The nanobody covered a patch of strands and loops on the bacterial transcription elongation factor GreA, where acidic side chains lay beside a tryptophan and a stretch of nonpolar surface. All structures and binding outcomes described here were computed predictions, not measurements.

The GreA sequence: MSNDSMLSQEGFDKLTKELEFLKGPERQRIAENIREAKSHGDLKENAMYHEAKLNQTRLESRIAELERVLMHAQIIDMEHEEGTAHLGSKIVLEDLEWGDKMKIELVGAFEADPINDLISVAAPMGAALLGKRAGEEIEVEAPAGTQKYKILSVD

The starting nanobody: QVQLVESGGGLVQAGGSLRLSCTASGRNFLIAKMAWFRQAPGKERDRVSAIVVYFGLTWYHDSVKGRFTISRDNAKNTVYLQMNSLKPEDTAVYYCAALILDLDGDNEKKDYWGQGTQVTVSS

The two are predicted to dock like this:
């Protein structure tokens, strides 16, 4: 079992909607961009055509990836105590060094995107949060030393 | 030893955009966090945005959410503040700050500040 097959129900639904969009409207849009670029001739030096083909390659790669993930998906329903952090939880953290409040969502490894506040339950931050409640503090090791957070809410 | 240098400020019309940069330079240091602050004339310095470098977590003051984006270039020890849809009330001196562990020092993280860069938004 790879960890990229682990999804919450919400994660599965989001990826399903993304796949439908990519296979329908987005694929049609990119096909039209390719047709428009071809109308300008000289395909070898046509930057519009090369960009459109690159976008097509990225699109089809993403579609194939989503199809594999969804085909093998294991929907994890972490039966748990009310108010504890689990896969799918939305958590507000307070950074105890600078007081900043940050909102994150716990997701599986495939969905992880820390820049957009999607933190893998398998990553050090996510693992430290699992099973915790509002009011608890956590410590997480980082290259620049231990970082401390307080959990303000778990949704 | 470690220095923070801001750039990218200037004069811009309301509705416009600017991108601020802050680069940390020095020897044997690790950056834990970086932030942007601003200070308008006659007002206290306010925190605008911050990023926890290793974990990638970000924070934005409510007054700039949706308009400003903080980001980092790992290869350059540089943080950026992309400021879109600028308003006259965004006029301020913008300061970069970082929480830095100096590996040649006493193993304590300390705050470092840049000199500031002026952003002026005309109506």

Each trial altered the parent sequence, meaning the best design up to that point. Mutated residues were always the nanobody's, and their contact partners GreA's.

The first trial put arginine in place of Leu57, a CDR2 residue resting against GreA's Met102 and Ile119. This was predicted to be severely damaging. No credible binding pose emerged, probably because a charge suited these nonpolar neighbours poorly.

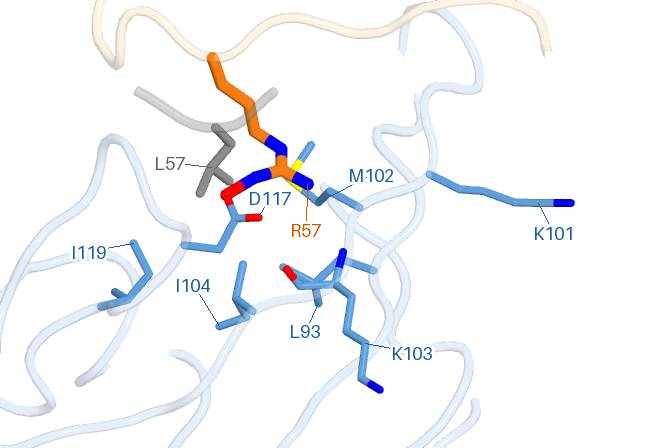
Arginine (orange) in place of Leu57 (gray), with GreA's Met102, Ile104 and Ile119 among the target residues in blue. Dashes in these pictures mark polar contacts in a single prediction; a bond that most other predictions lack is treated as absent in the text.

The second trial combined arginine in place of Lys33, tyrosine in place of Val52 and threonine in place of Asp111. Lys33 had formed salt bridges with GreA's Asp95 and Glu97 and touched Trp98. Val52 had only grazed Asp95, Met102, Gln147 and Tyr149, as Asp111 had Trp98. The set was predicted to be very damaging, and left no reliable complex from which to assign blame.

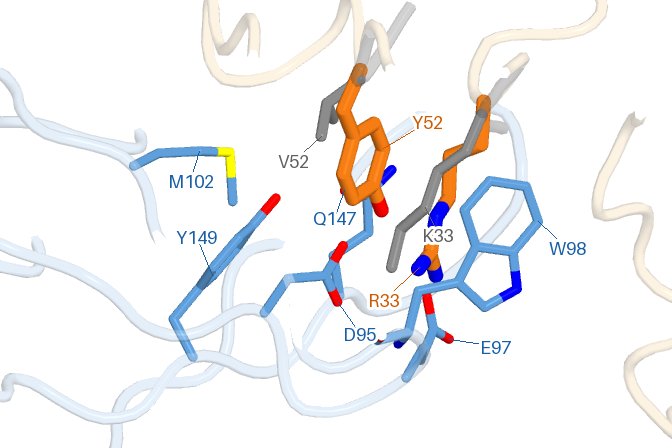
Arginine in place of Lys33 and tyrosine in place of Val52, laid onto the parent's pose near GreA's Asp95, Glu97 and Met102.

Arginine in place of Lys33 and tyrosine in place of Val52 then came with alanine in place of Thr58, which had brushed GreA's Met102 and Asp117. Predicted to be advantageous, this variant became the parent sequence. Tyr52 hydrogen-bonded to Asp95 and Asp100 and lay against Met102 and Tyr149. Arg33 kept the Asp95 salt bridge and bonded to Gln147, while Ala58 met Ile115. The added hydrogen bonds plausibly helped, but the contrast with the second trial could have reflected keeping Asp111, gaining Ala58, or both.

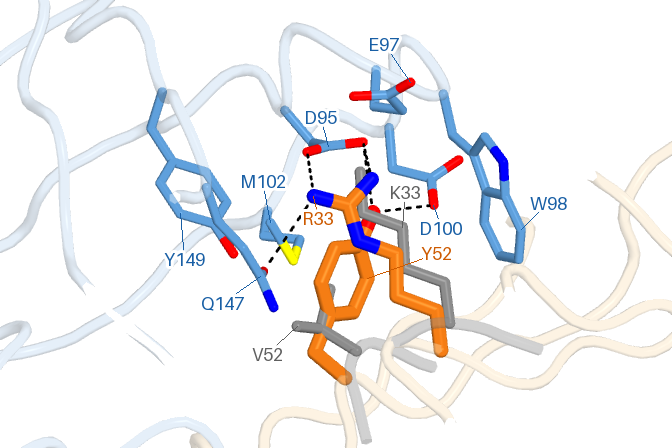
Arginine in place of Lys33 and tyrosine in place of Val52, beside GreA's Asp95, Asp100 and Gln147.

Next came glycine in place of Leu30, asparagine in place of Tyr52 and arginine in place of Lys109. Leu30 had covered GreA's Pro143 and Ala144, Tyr52 had bridged the two aspartates, and Lys109 had bonded to the Thr146 backbone. Together they were predicted to be severely damaging. No dependable pose was found, perhaps because two large side chains had shrunk.

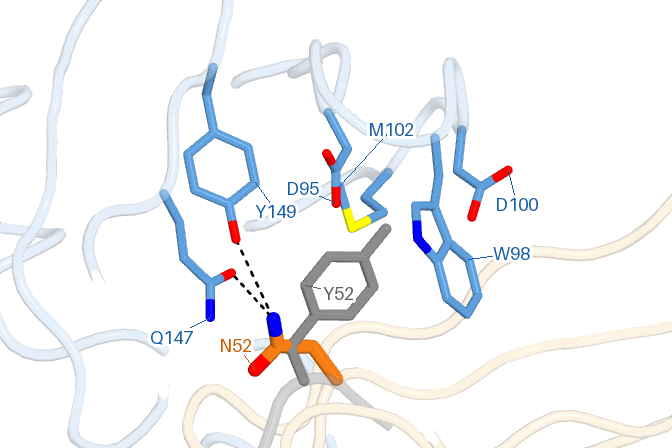
Asparagine in place of Tyr52, near GreA's Asp95, Asp100 and Met102.

The fifth trial put aspartate in place of Tyr54, which had leaned on GreA's Ala142 and Pro143. The mutation was predicted to be advantageous and was carried forward. Asp54 kept both contacts and added hydrogen bonds to Gln147 and the Ala144 backbone. A short hydrogen-bond acceptor apparently fitted this loop better than a bulky ring.

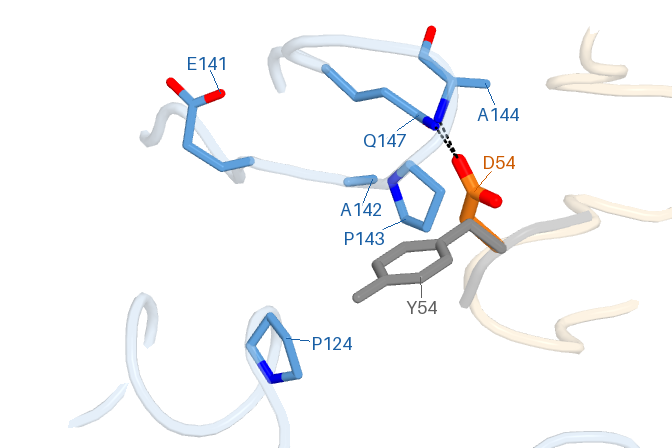
Aspartate in place of Tyr54, beside GreA's Ala142, Pro143, Ala144 and Gln147.

Histidine was then tried in place of Phe55, whose ring sat among GreA's Met125, Val140, Ala142, Gln147 and Tyr149. The predicted effect was damaging. His55 retained Met125 and hydrogen-bonded to Tyr149 but lost the other packing, and the nanobody's Asp54 lost its backbone bond. One polar contact seemingly could not repay the lost nonpolar coverage.

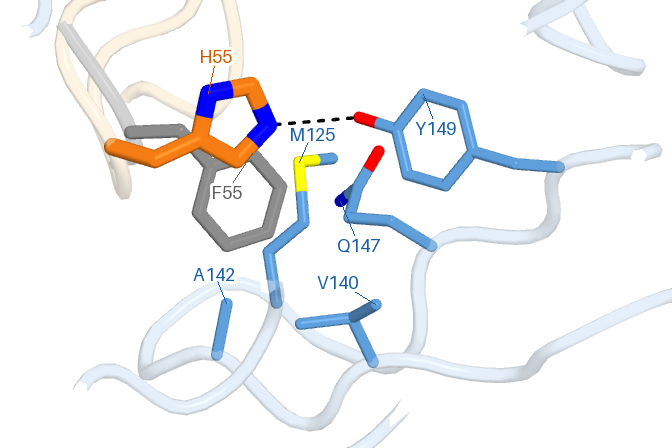
Histidine in place of Phe55, among GreA's Met125, Val140 and Tyr149.

The seventh trial set valine in place of Asp54, the partner of GreA's Gln147 and Ala144 backbone. It was predicted to be highly damaging. There was no trustworthy pose, consistent with a side chain unable to make either hydrogen bond.

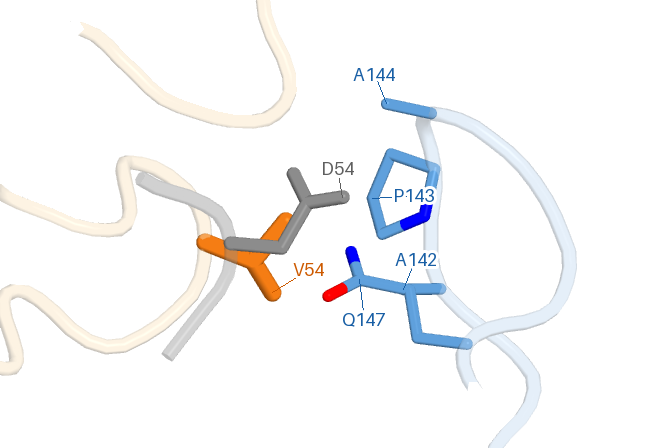
Valine in place of Asp54, laid onto the parent's pose near GreA's Ala144 and Gln147.

Tyrosine went in place of Gly56, which shared a backbone hydrogen bond with GreA's Ile115. This was predicted to be tolerated, with no clear gain, and the parent sequence stood. Tyr56 kept the bond and reached Pro114, a gain possibly offset as the nanobody's Asp54 lost Gln147 and its Leu57 lost Ile104 and Met125.

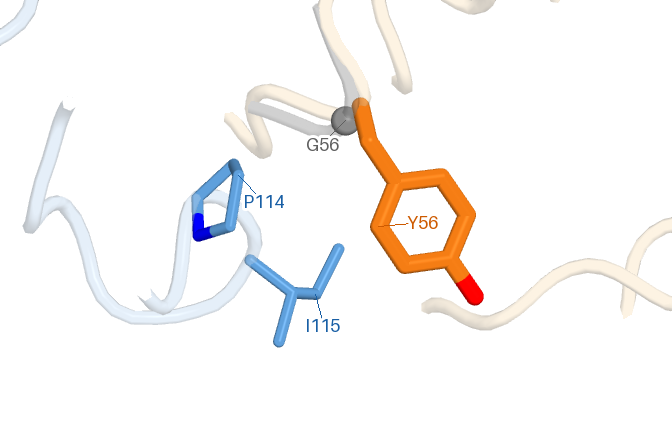
Tyrosine in place of Gly56, beside GreA's Pro114 and Ile115.

The ninth trial put arginine in place of Phe55, in the pocket around GreA's Met125, Val140 and Tyr149. A severely damaging effect was predicted. The nanobody found no convincing pose, presumably because this largely nonpolar pocket could not accommodate a charge.

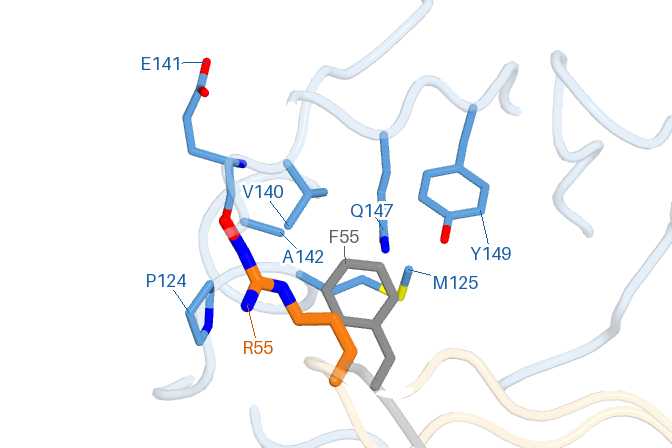
Arginine in place of Phe55, near GreA's Met125, Val140 and Tyr149.

Leucine followed in place of Tyr52, which had bonded to GreA's Asp95 and Asp100 and touched Met102. It was predicted to be very damaging. Leu52 contacted Met102 and Tyr149 but neither aspartate, suggesting that nonpolar packing alone was insufficient here.

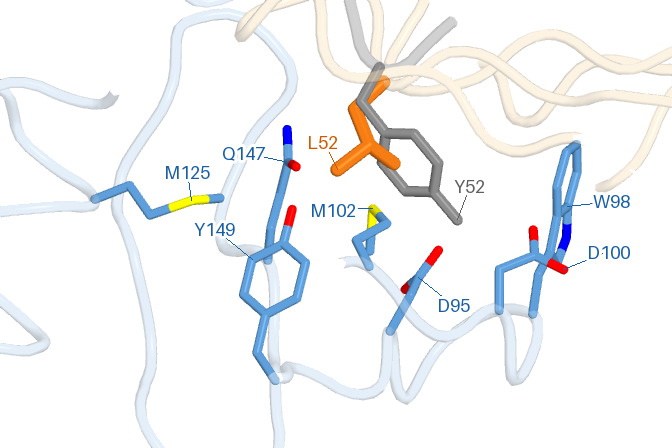
Leucine in place of Tyr52, among GreA's Asp95, Asp100, Met102 and Tyr149.

The eleventh trial joined threonine in place of Tyr52, arginine in place of Trp59 and methionine in place of Lys109. Both aromatic residues had touched GreA's Asp100 and Met102, while Lys109 had engaged Glu97 and the Thr146 backbone. The combination was predicted to be severely damaging. Without a reliable pose, the likely costs of losing two rings and a salt bridge could not be separated.

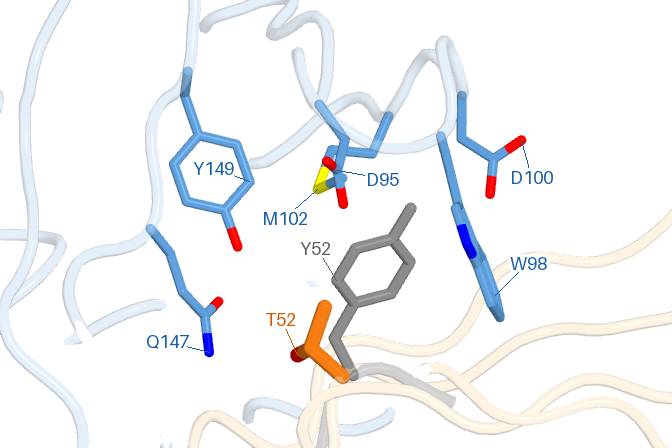
Threonine in place of Tyr52, near GreA's Asp95, Asp100 and Met102.

Lysine was tried in place of Gly56, the backbone partner of GreA's Ile115. Predicted to be tolerated but essentially neutral, it was not kept. Lys56 touched Pro114, which may have balanced the loss of the Ile115 bond and of the bond from the nanobody's Asp54 to Gln147.

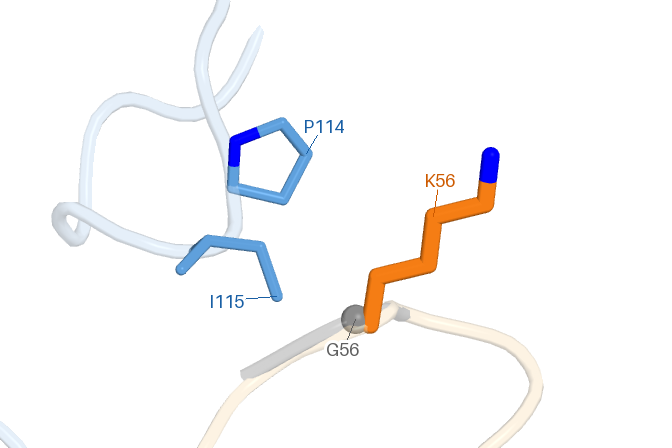
Lysine in place of Gly56, beside GreA's Pro114 and Ile115.

The thirteenth trial brought valine in place of Ala32, phenylalanine in place of Tyr52 and isoleucine in place of Leu99. Ala32 had skimmed GreA's Ala144 and Gln147, Tyr52 had held the aspartates, and Leu99 had rested on Trp98. These mutations were predicted to be highly damaging, and no credible complex formed. The missing tyrosine hydroxyl was a plausible cause, although either new branched side chain could have contributed.

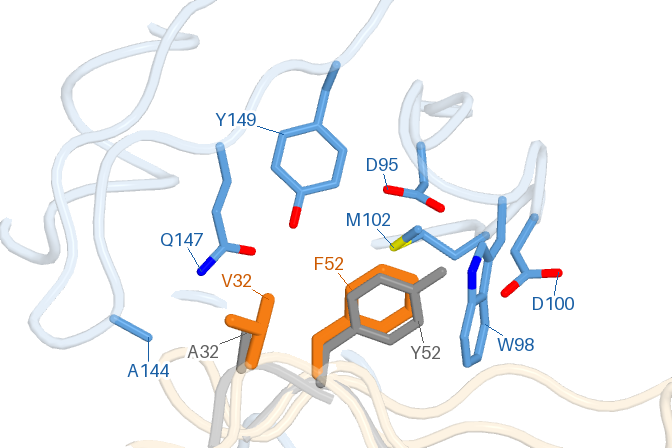
Phenylalanine in place of Tyr52 and valine in place of Ala32, near GreA's Asp95, Asp100, Ala144 and Gln147.

Tyrosine then went in place of Ala58, which touched GreA's Ile115. It was predicted to be tolerated, changing little, and was not adopted. Tyr58 still met Ile115, though the nanobody's Gly56 lost its backbone bond there. The position appeared to have room for a ring without rewarding it.

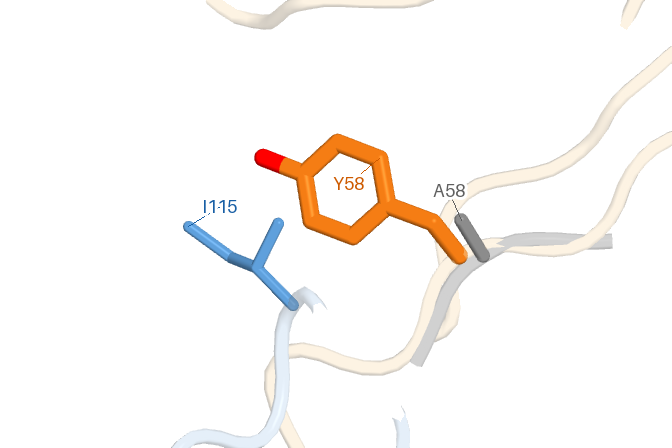
Tyrosine in place of Ala58, beside GreA's Ile115.

The fifteenth trial restored the original valine in place of Tyr52, the partner of GreA's Asp95, Asp100 and Met102. The reversal was predicted to be severely damaging. Val52 kept only Met102. This isolated one mutation from the third trial and showed that the parent sequence depended on the tyrosine, probably for its reach to both aspartates.

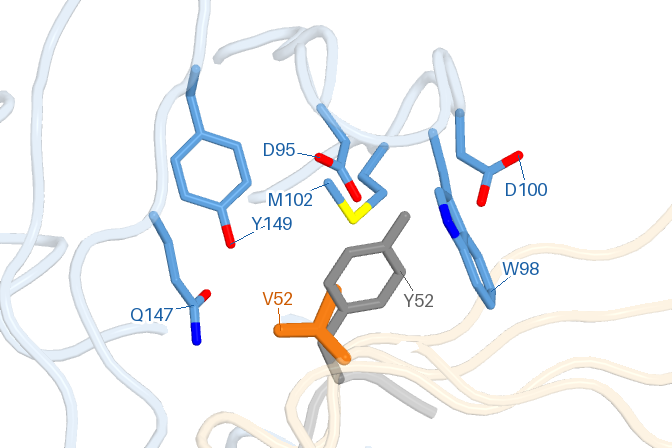
Valine in place of Tyr52, among GreA's Asp95, Asp100 and Met102.

Arginine was next tried alone in place of Lys109, the CDR3 residue linked to GreA's Glu97 and Thr146 backbone. This was predicted to be advantageous, and it entered the parent sequence. Arg109 preserved both links and added a hydrogen bond to the Ala144 backbone, likely because its broad guanidinium group could span more acceptors. The fourth trial's loss therefore probably arose from its other mutations.

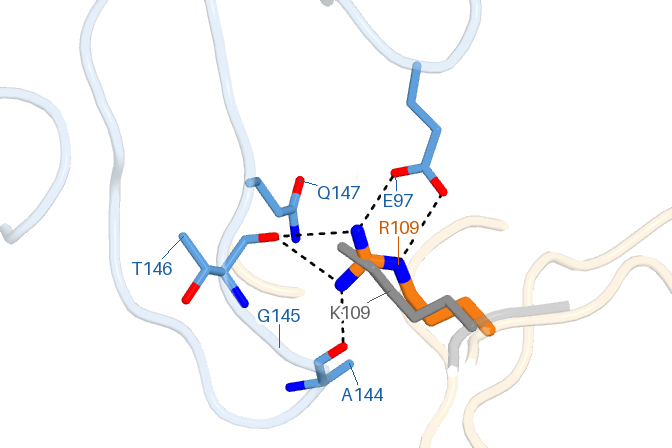
Arginine in place of Lys109, beside GreA's Glu97, Ala144 and Thr146.

The seventeenth trial combined glutamine in place of Leu30, tyrosine in place of Asp54 and aspartate in place of Gly56. Leu30 had touched GreA's Ala144, Asp54 had bonded to Ala144 and Gln147, and Gly56 to Ile115. The set was predicted to be very damaging. Gln30 added contact with Pro143, Tyr54 with Pro124 and Asp56 with Pro114, but both hydrogen bonds at position 54 vanished, and the nanobody's Phe55 lost Ala142 and Tyr149. Those losses may have outweighed the extra packing, though no single mutation could be blamed.

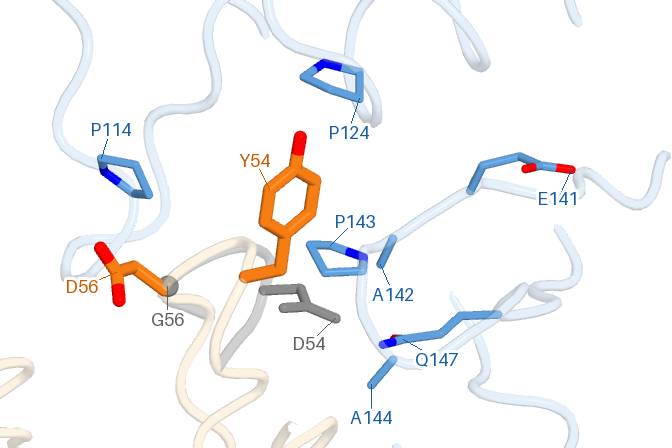
Tyrosine in place of Asp54 and aspartate in place of Gly56, near GreA's Pro114, Pro124, Ala144 and Gln147.

The best design came from the sixteenth trial and carried Arg33, Tyr52, Asp54, Ala58 and Arg109. Its predicted binding was far better than the starting nanobody's, although the modelled interface merited only moderate confidence.

Its sequence: QVQLVESGGGLVQAGGSLRLSCTASGRNFLIARMAWFRQAPGKERDRVSAIYVDFGLAWYHDSVKGRFTISRDNAKNTVYLQMNSLKPEDTAVYYCAALILDLDGDNERKDYWGQGTQVTVSS

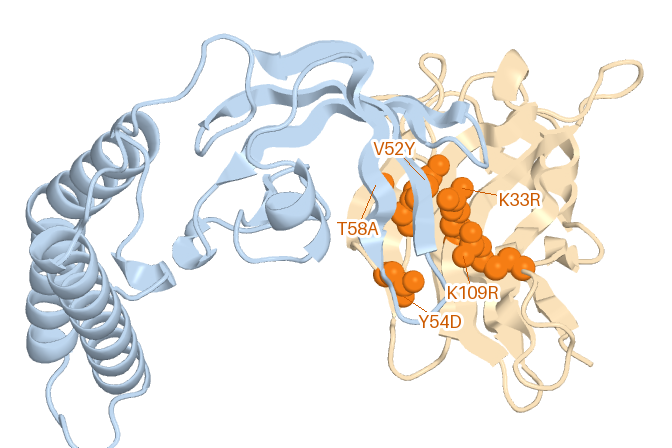
The final complex, with GreA pale blue, the nanobody pale orange and side chains differing from the start as orange spheres.

The predictions favored an interface centred on the nanobody's CDR2. Position 52 called for tyrosine, offering a ring to GreA's Met102 and a hydroxyl to Asp95 and Asp100. Position 54 did best with aspartate, a short acceptor for Gln147 and the Ala144 backbone. Positions 55 and 57 suited nonpolar phenylalanine and leucine, facing the surface around GreA's Met125 and Ile119. In CDR3, arginine at 109 tied Glu97 to the backbone of Ala144 and Thr146. The nanobody's Arg33 complemented the acidic patch, though its own benefit was never isolated, and positions 56 and 58 accepted larger residues without gain. The predictions argued against replacing Tyr52, putting valine or tyrosine at 54, histidine at 55, or a positive charge at 55 or 57.